# A minibinder against a DUF3841 domain

The site on this DUF3841 domain-containing protein from an unclassified Lysinibacillus posed a problem of mixed chemistry. Aromatic and aliphatic side chains lay among charged residues and exposed backbone groups, so a binder had to cover nonpolar surface without leaving polar atoms unpaired.

Target sequence: MTLYYSIQPRKIWEKFMKQGYMEGNNEYGLYSEHYQWMMEQMSKRLANYKGEYPVWLWTEIPEFYRFRFSDVARKKFVLLTIELDDKDVLLSDFEAWHVPLNSGSFDNDIILPRVYKYNRNVDMSDWEKIFDFDWLKTNFYENESEELCLQGTTGKISVEKVVAVKYFTSKKLNLRI

The starting design was a helical minibinder of 67 residues: MDLEKLKKLAKESGTSAYDIAEAVVEELGYSPEKTDEVYQIMYDLMRVQGSQLTIEDVVEEAQERLG

Folding the sequences together gives this model.
Amino acid sequence: MTLYYSIQPRKIWEKFMKQGYMEGNNEYGLYSEHYQWMMEQMSKRLANYKGEYPVWLWTEIPEFYRFRFSDVARKKFVLLTIELDDKDVLLSDFEAWHVPLNSGSFDNDIILPRVYKYNRNVDMSDWEKIFDFDWLKTNFYENESEELCLQGTTGKISVEKVVAVKYFTSKKLNLRI
Amino acid sequence: MDLEKLKKLAKESGTSAYDIAEAVVEELGYSPEKTDEVYQIMYDLMRVQGSQLTIEDVVEEAQERLG
Repeated sequence: MTLYYSIQPRKIWEKFMKQGYMEGNNEYGLYSEHYQWMMEQMSKRLANYKGEYPVWLWTEIPEFYRFRFSDVARKKFVLLTIELDDKDVLLSDFEAWHVPLNSGSFDNDIILPRVYKYNRNVDMSDWEKIFDFDWLKTNFYENESEELCLQGTTGKISVEKVVAVKYFTSKKLNLRI
Repeated sequence: MDLEKLKKLAKESGTSAYDIAEAVVEELGYSPEKTDEVYQIMYDLMRVQGSQLTIEDVVEEAQERLG
């Protein structure tokens, strides 16, 4: 059992508490084709995965709730600490994930894409490099000492697996001058 | 601004994250040079909202940051 972390909009967390489980939101059509690819990977790699839309996780407490995030906007969130079996979580690198999200390729795109349209000629097997952490350290990042930004995906999560809840707002992130 | 147009685009086959940033810039009337900034906004929001991120959230944050 390992601790994972998720930030959720507070209203969404309230919904999850009432229904008894956390789930991904397929109404985010922005990435739906790319999320389908990730779900195929989860099906191949996670023995207990049942095809649910992904819930995204961090492996470390994210520091960005302290960043200048929406300096002028107030958003209400929760930071969830969740205890899961490692065999139920598919880890990938968050920065490398943006290559699939832009239908890109690692072959000629070693740098994070601010990438307009690097290459519409998609090789989806190339995208599996987001799970190859040794390869990423050598070939995607500038050096092996650079840290991966590990994210996780899993299916439906019982709220009983949530072991801590911290309420915050983006206004706290707006305290710097 | 036409949020339903953006939602339909986001569901179209082959639409990349960057294509969505371009569409948001266009719908809000910003110059195309702002596309990288809107993409950065989408990146920031993904870190906080994950699969709960909506096109409305992107538009709201873009308006807050870019005016």

All structures and binding effects described here were inferred by computation, not observed. Each variant carried substitutions in the binder and was compared with the incumbent, the best design up to that point.

1. The first variant combined Lys11Thr and Asp36Ile. Lys11, in helix 1, had grazed target Glu27 and Gly29, while Asp36, in helix 3, had no steady contact. The predicted hold on the target was looser. Thr11 made a backbone hydrogen bond to target Ser32 and Ile36 found no partner, while binder Tyr39 lost its hydrogen bond to target His98. That loss may have mattered, but neither substitution could be singled out.

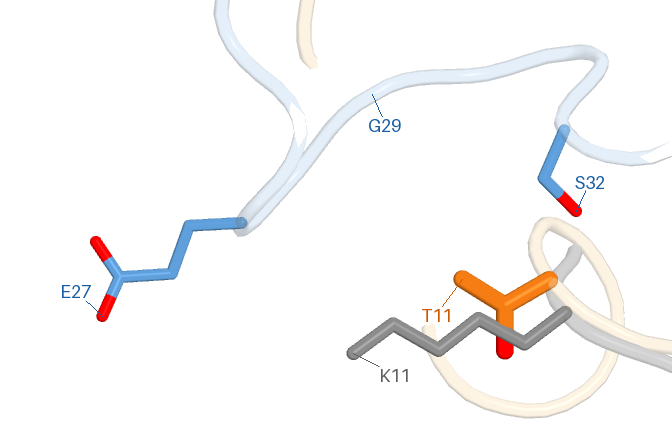
Lys11Thr near target Glu27, Gly29 and Ser32, with the old side chain gray, the new one orange and target residues blue. Only one of the repeated predictions is pictured each time, with dashes for its possible hydrogen bonds; only those that persist from model to model count as bonds in the text.

2. Arg47Leu replaced a helix 3 residue that lay against target Trp58, Phe64 and Phe94 and hydrogen-bonded to Trp58 through its backbone. Binding was expected to stay level with the incumbent. Leucine kept that bond and the packing on Trp58 and Phe94, which suggested that it could stand in for the hydrocarbon stem of arginine.

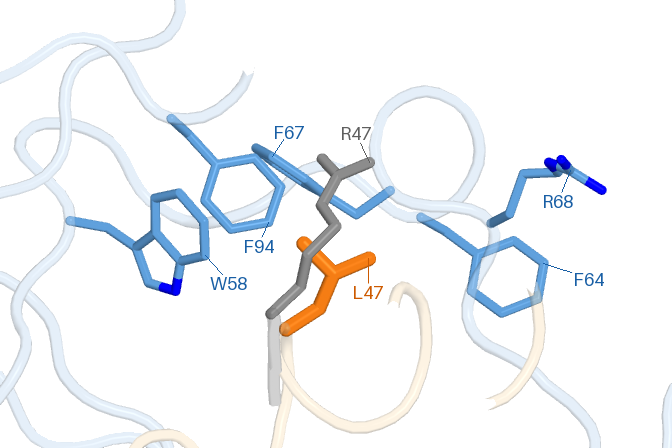
Arg47Leu among target Trp58, Phe64, Phe67, Arg68 and Phe94.

3. Leu45Gly and Leu53Met came together. Leu45, in helix 3, had no persistent contact, and Leu53, in the following loop, rested on target Tyr28. The variant was predicted to perform like the incumbent. Met53 lay on target Leu30 and Tyr31 instead, apparently exchanging one nonpolar contact for another, and Gly45 remained unengaged.

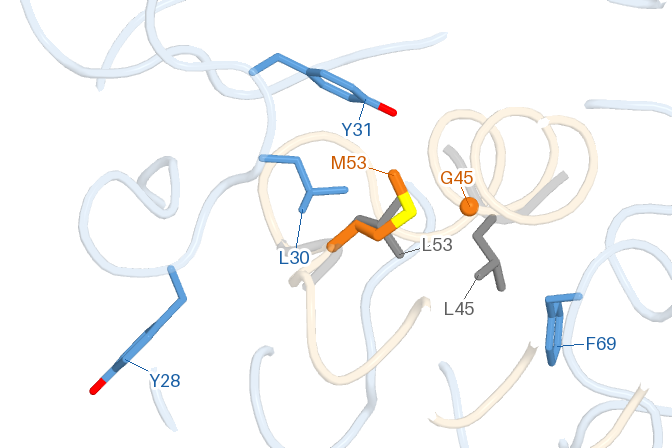
Leu53Met and Leu45Gly with target Tyr28, Leu30, Tyr31 and Phe69.

4. Gly14Ala was paired with Asp36Ser. The loop backbone at Gly14 had hydrogen-bonded to target Glu33, whereas Asp36 lacked a regular partner. With both present, the modelled hold was unchanged. The backbone of Ala14 bonded to target Arg120 instead, and Ser36 stayed free. Nearby backbone bonds formed as binder Val48 and Gln49 lost aromatic contacts, so gains and losses may have cancelled.

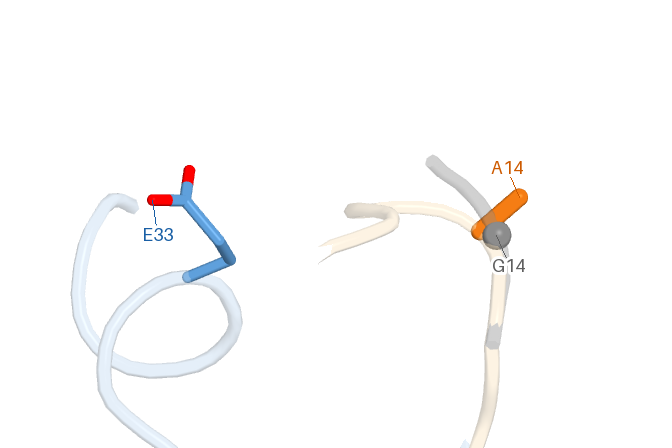
Gly14Ala beside target Glu33.

5. Arg47Lys altered the residue lying on target Trp58, Phe64 and Phe94. The predicted hold was tighter, and this variant became the incumbent. Lysine retained the same packing and the backbone bond to Trp58, so the contacts did not explain the gain.

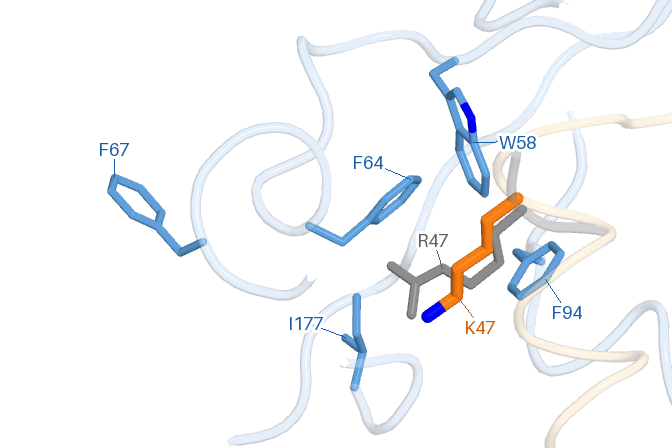
Arg47Lys with target Trp58, Phe64, Phe67, Phe94 and Ile177.

6. Val25Ala and Met42Gln were introduced together. Val25, in helix 2, made no lasting contact, and Met42, in helix 3, packed against target Tyr31. Binding was expected to increase, and both substitutions were carried forward. Gln42 hydrogen-bonded to Tyr31, while Ala25 remained clear of the target. An amide plausibly suited a ring bearing a hydroxyl, although the effects of the two substitutions were never separated.

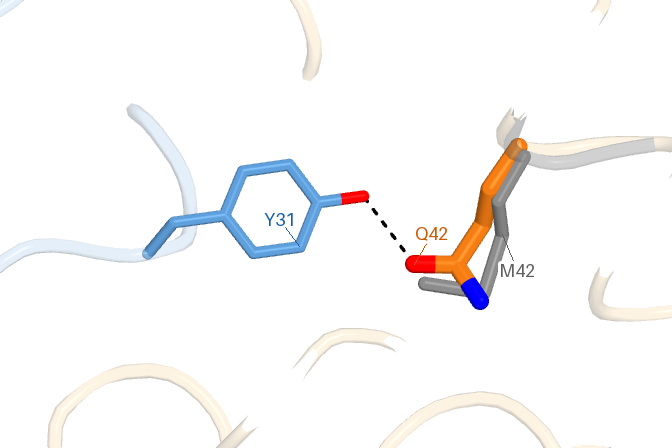
Met42Gln beside target Tyr31.

7. Ser16Thr changed the loop residue preceding helix 2, which touched target Asn102. The variant was predicted to outperform the incumbent and replaced it. Threonine kept that contact, and binder Tyr18 and Glu61 came to rest on target Tyr116 and Phe69, respectively. The branched side chain may have steadied the start of the helix while preserving a hydroxyl suited to capping it.

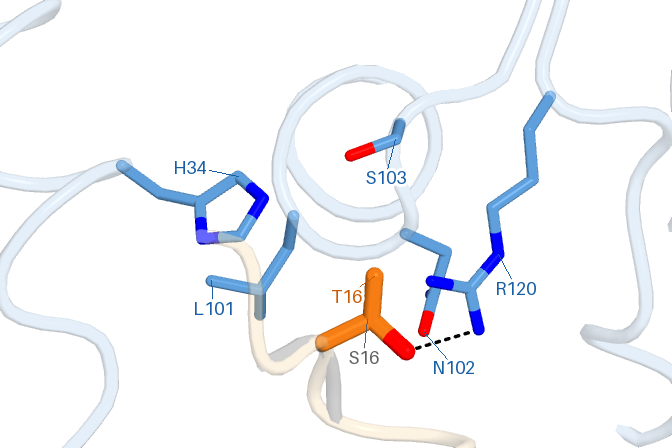
Ser16Thr near target His34, Leu101, Asn102, Ser103 and Arg120.

8. Lys47Arg restored the original residue where lysine now lay on target Trp58, Phe67 and Phe94. With arginine present, the computed hold remained about the same. The packing and backbone bond survived, though the positive charge sat close to target Arg66. The earlier advantage of lysine thus appeared to depend on the rest of the design, and lysine stayed.

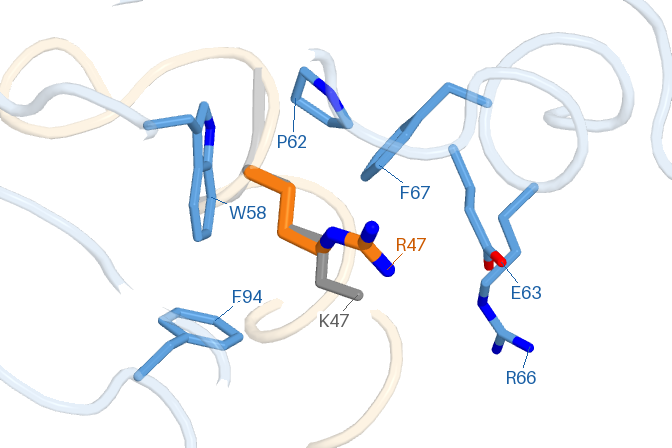
Lys47Arg with target Trp58, Pro62, Glu63, Arg66, Phe67 and Phe94.

9. Gly50Tyr added a ring just after helix 3, where glycine had only brushed target Tyr35 and Trp56. The predicted hold was far looser. Tyr50 packed on target Trp56 and Phe94, but the whole binder shifted. Its Asp19 lost a salt bridge to target Arg120, its Tyr39 a hydrogen bond to His98, and its Tyr18 the packing on Tyr116. The ring probably could not fit without displacing the binder, or the turn needed glycine's backbone freedom.

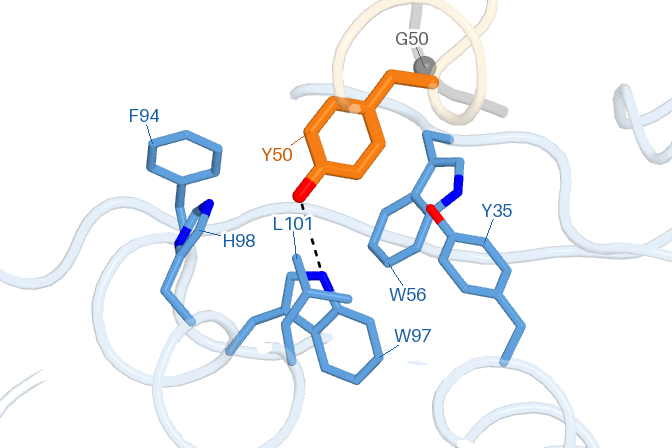
Gly50Tyr among target Tyr35, Trp56, Phe94, Trp97, His98 and Leu101.

10. Ser13Pro accompanied Tyr43Lys. Ser13, in a loop, had hydrogen-bonded to target Glu33, and Tyr43, in helix 3, had covered target Phe94, Glu95 and His98 and hydrogen-bonded to Glu95. Binding was expected to remain about level. Pro13 bonded to Glu33 backbone to backbone, while Lys43 lay along Phe94 and His98 and formed a salt bridge with Glu95. Both positions seemed to have kept their roles by different chemistry.

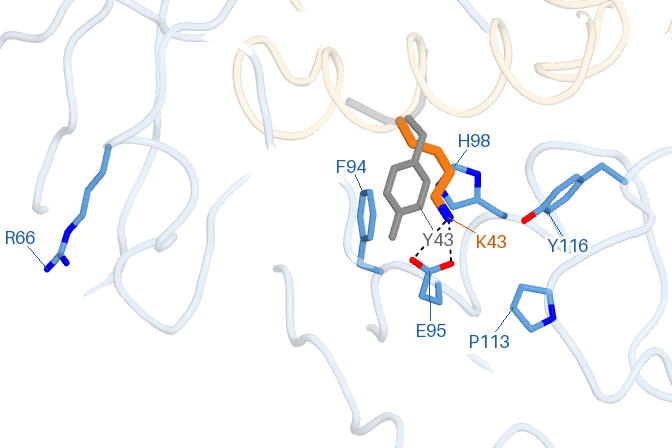
Tyr43Lys with target Arg66, Phe94, Glu95, His98, Pro113 and Tyr116.

11. Gln52Arg replaced a loop residue that packed on target Ile12 and hydrogen-bonded to the backbone of target Glu23. The variant was predicted to underperform the incumbent. Arginine still touched Ile12 but bonded to target Gln8 instead, and the salt bridge from binder Glu22 to target Lys117 disappeared. The shorter, neutral amide probably matched the backbone partner better.

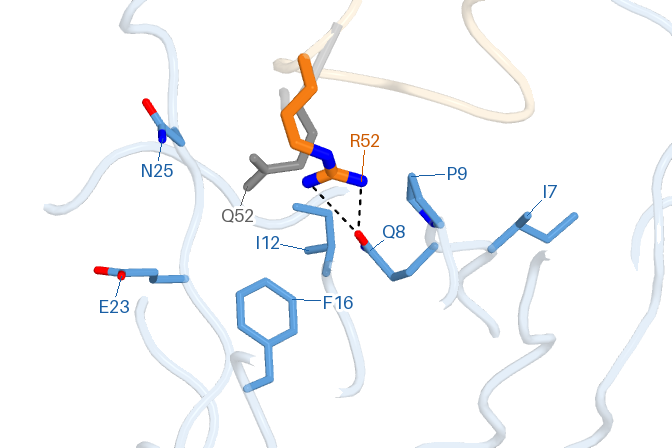
Gln52Arg near target Ile7, Gln8, Pro9, Ile12, Phe16, Glu23 and Asn25.

12. Lys47Leu put a branched side chain where lysine met target Trp58, Phe67 and Phe94. With leucine present, the modelled hold loosened. The backbone bond persisted and target Phe64 replaced Phe67 as a partner, while binder Tyr18 lost contact with target Tyr116 and Lys117. Leucine had matched arginine in the starting design, so the cost may have reflected the seating of this particular incumbent more than a local misfit.

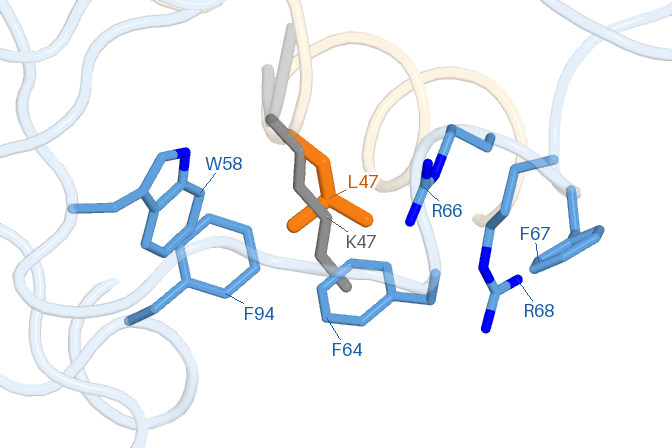
Lys47Leu with target Trp58, Phe64, Arg66, Phe67, Arg68 and Phe94.

13. Lys47Trp offered an indole to the same target residues, Trp58, Phe67 and Phe94. The predicted hold was neither tighter nor looser. Tryptophan kept the backbone bond and the packing on Trp58 and Phe94, and reached target Pro62 and Cys149 in place of Phe67. The site appeared to have room for bulk without rewarding it.

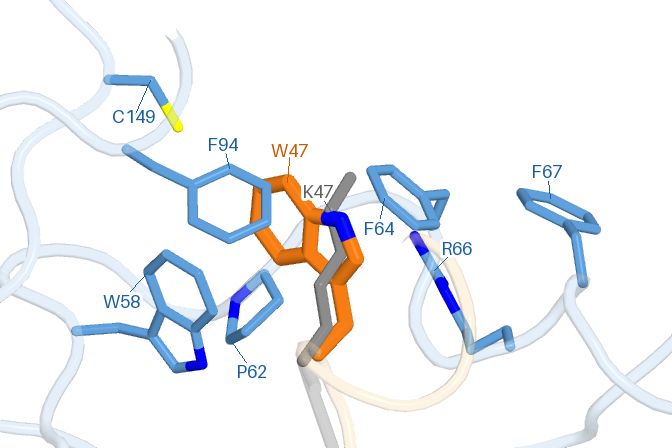
Lys47Trp with target Trp58, Pro62, Phe64, Arg66, Phe67, Phe94 and Cys149.

14. Gln49Ile changed the end of helix 3, where glutamine rested on target Pro9. Binding was expected to decrease. Isoleucine only skimmed target Ile7, Gln8, Pro9 and Arg74. Its shorter, branched side chain probably lacked the reach to pack there, despite being more hydrophobic.

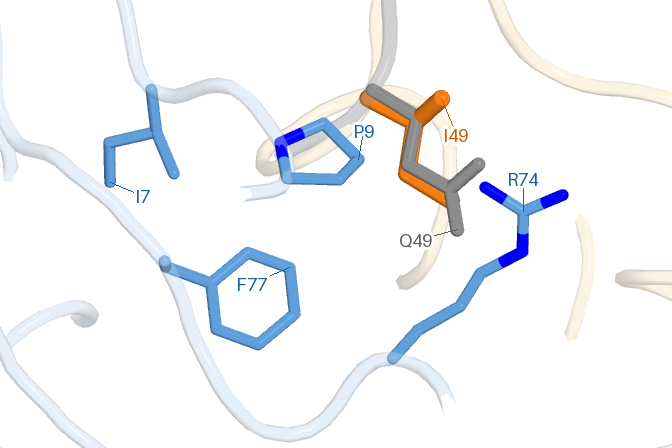
Gln49Ile near target Ile7, Pro9, Arg74 and Phe77.

15. Asp36Glu was combined with Arg65Trp. Asp36 had no stable contact, and Arg65, in helix 4, made only glancing contact with target Phe69. The variant was predicted to perform like the incumbent, which was retained. Glu36 formed a salt bridge with target Arg114, and Trp65 lay on target Arg68 and Phe69. These contacts were perhaps too peripheral to add much.

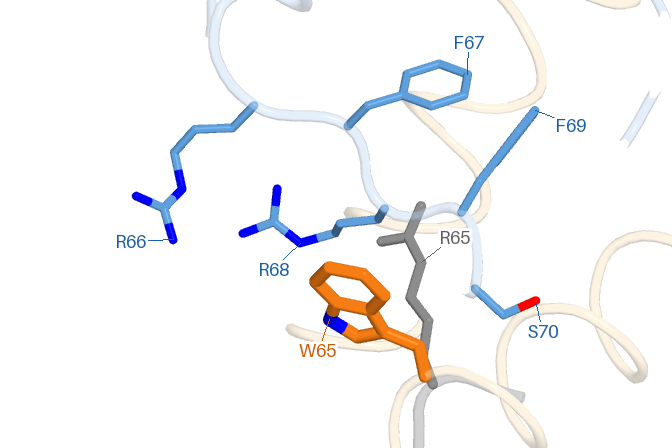
Arg65Trp beside target Arg66, Phe67, Arg68, Phe69 and Ser70.

The best design overall was variant 7, which carried Ser16Thr, Val25Ala, Met42Gln and Arg47Lys. It was predicted to bind far better than the starting design, with a confidently modelled interface.

Final sequence: MDLEKLKKLAKESGTTAYDIAEAVAEELGYSPEKTDEVYQIQYDLMKVQGSQLTIEDVVEEAQERLG

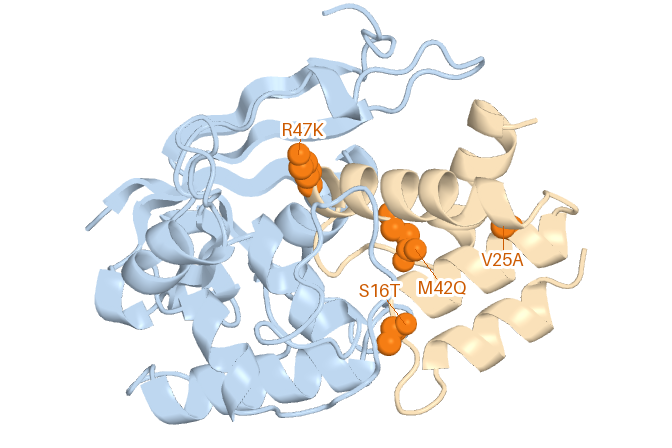
The final complex, with the target pale blue, the binder pale orange and side chains that differ from the start shown as orange spheres.

The predictions favored an interface centered on helix 3. There, binder Tyr39 hydrogen-bonded to target His98 and Asn102, Met46 covered target Tyr31, Phe94, His98 and Leu101, and Val48 met target Ile7, Phe67 and Phe77, though none of these three was varied. Position 47 bonded to target Trp58 through its backbone and suited a long side chain, with lysine retained and arginine or tryptophan comparable. Within paired substitutions, an amide at 42 beside target Tyr31 was favored, and lysine could replace tyrosine at 43 opposite target Glu95.

Around this core, the models preferred threonine at 16, next to the start of helix 2, whose Ala17, Tyr18 and Asp19 engaged target Leu101, Tyr116 and Arg120, respectively. They also favored glutamine at 49, glycine at 50 and glutamine at 52. They argued most strongly against a bulky ring at 50, and also against isoleucine at 49, arginine at 52 and, in the improved design, leucine at 47.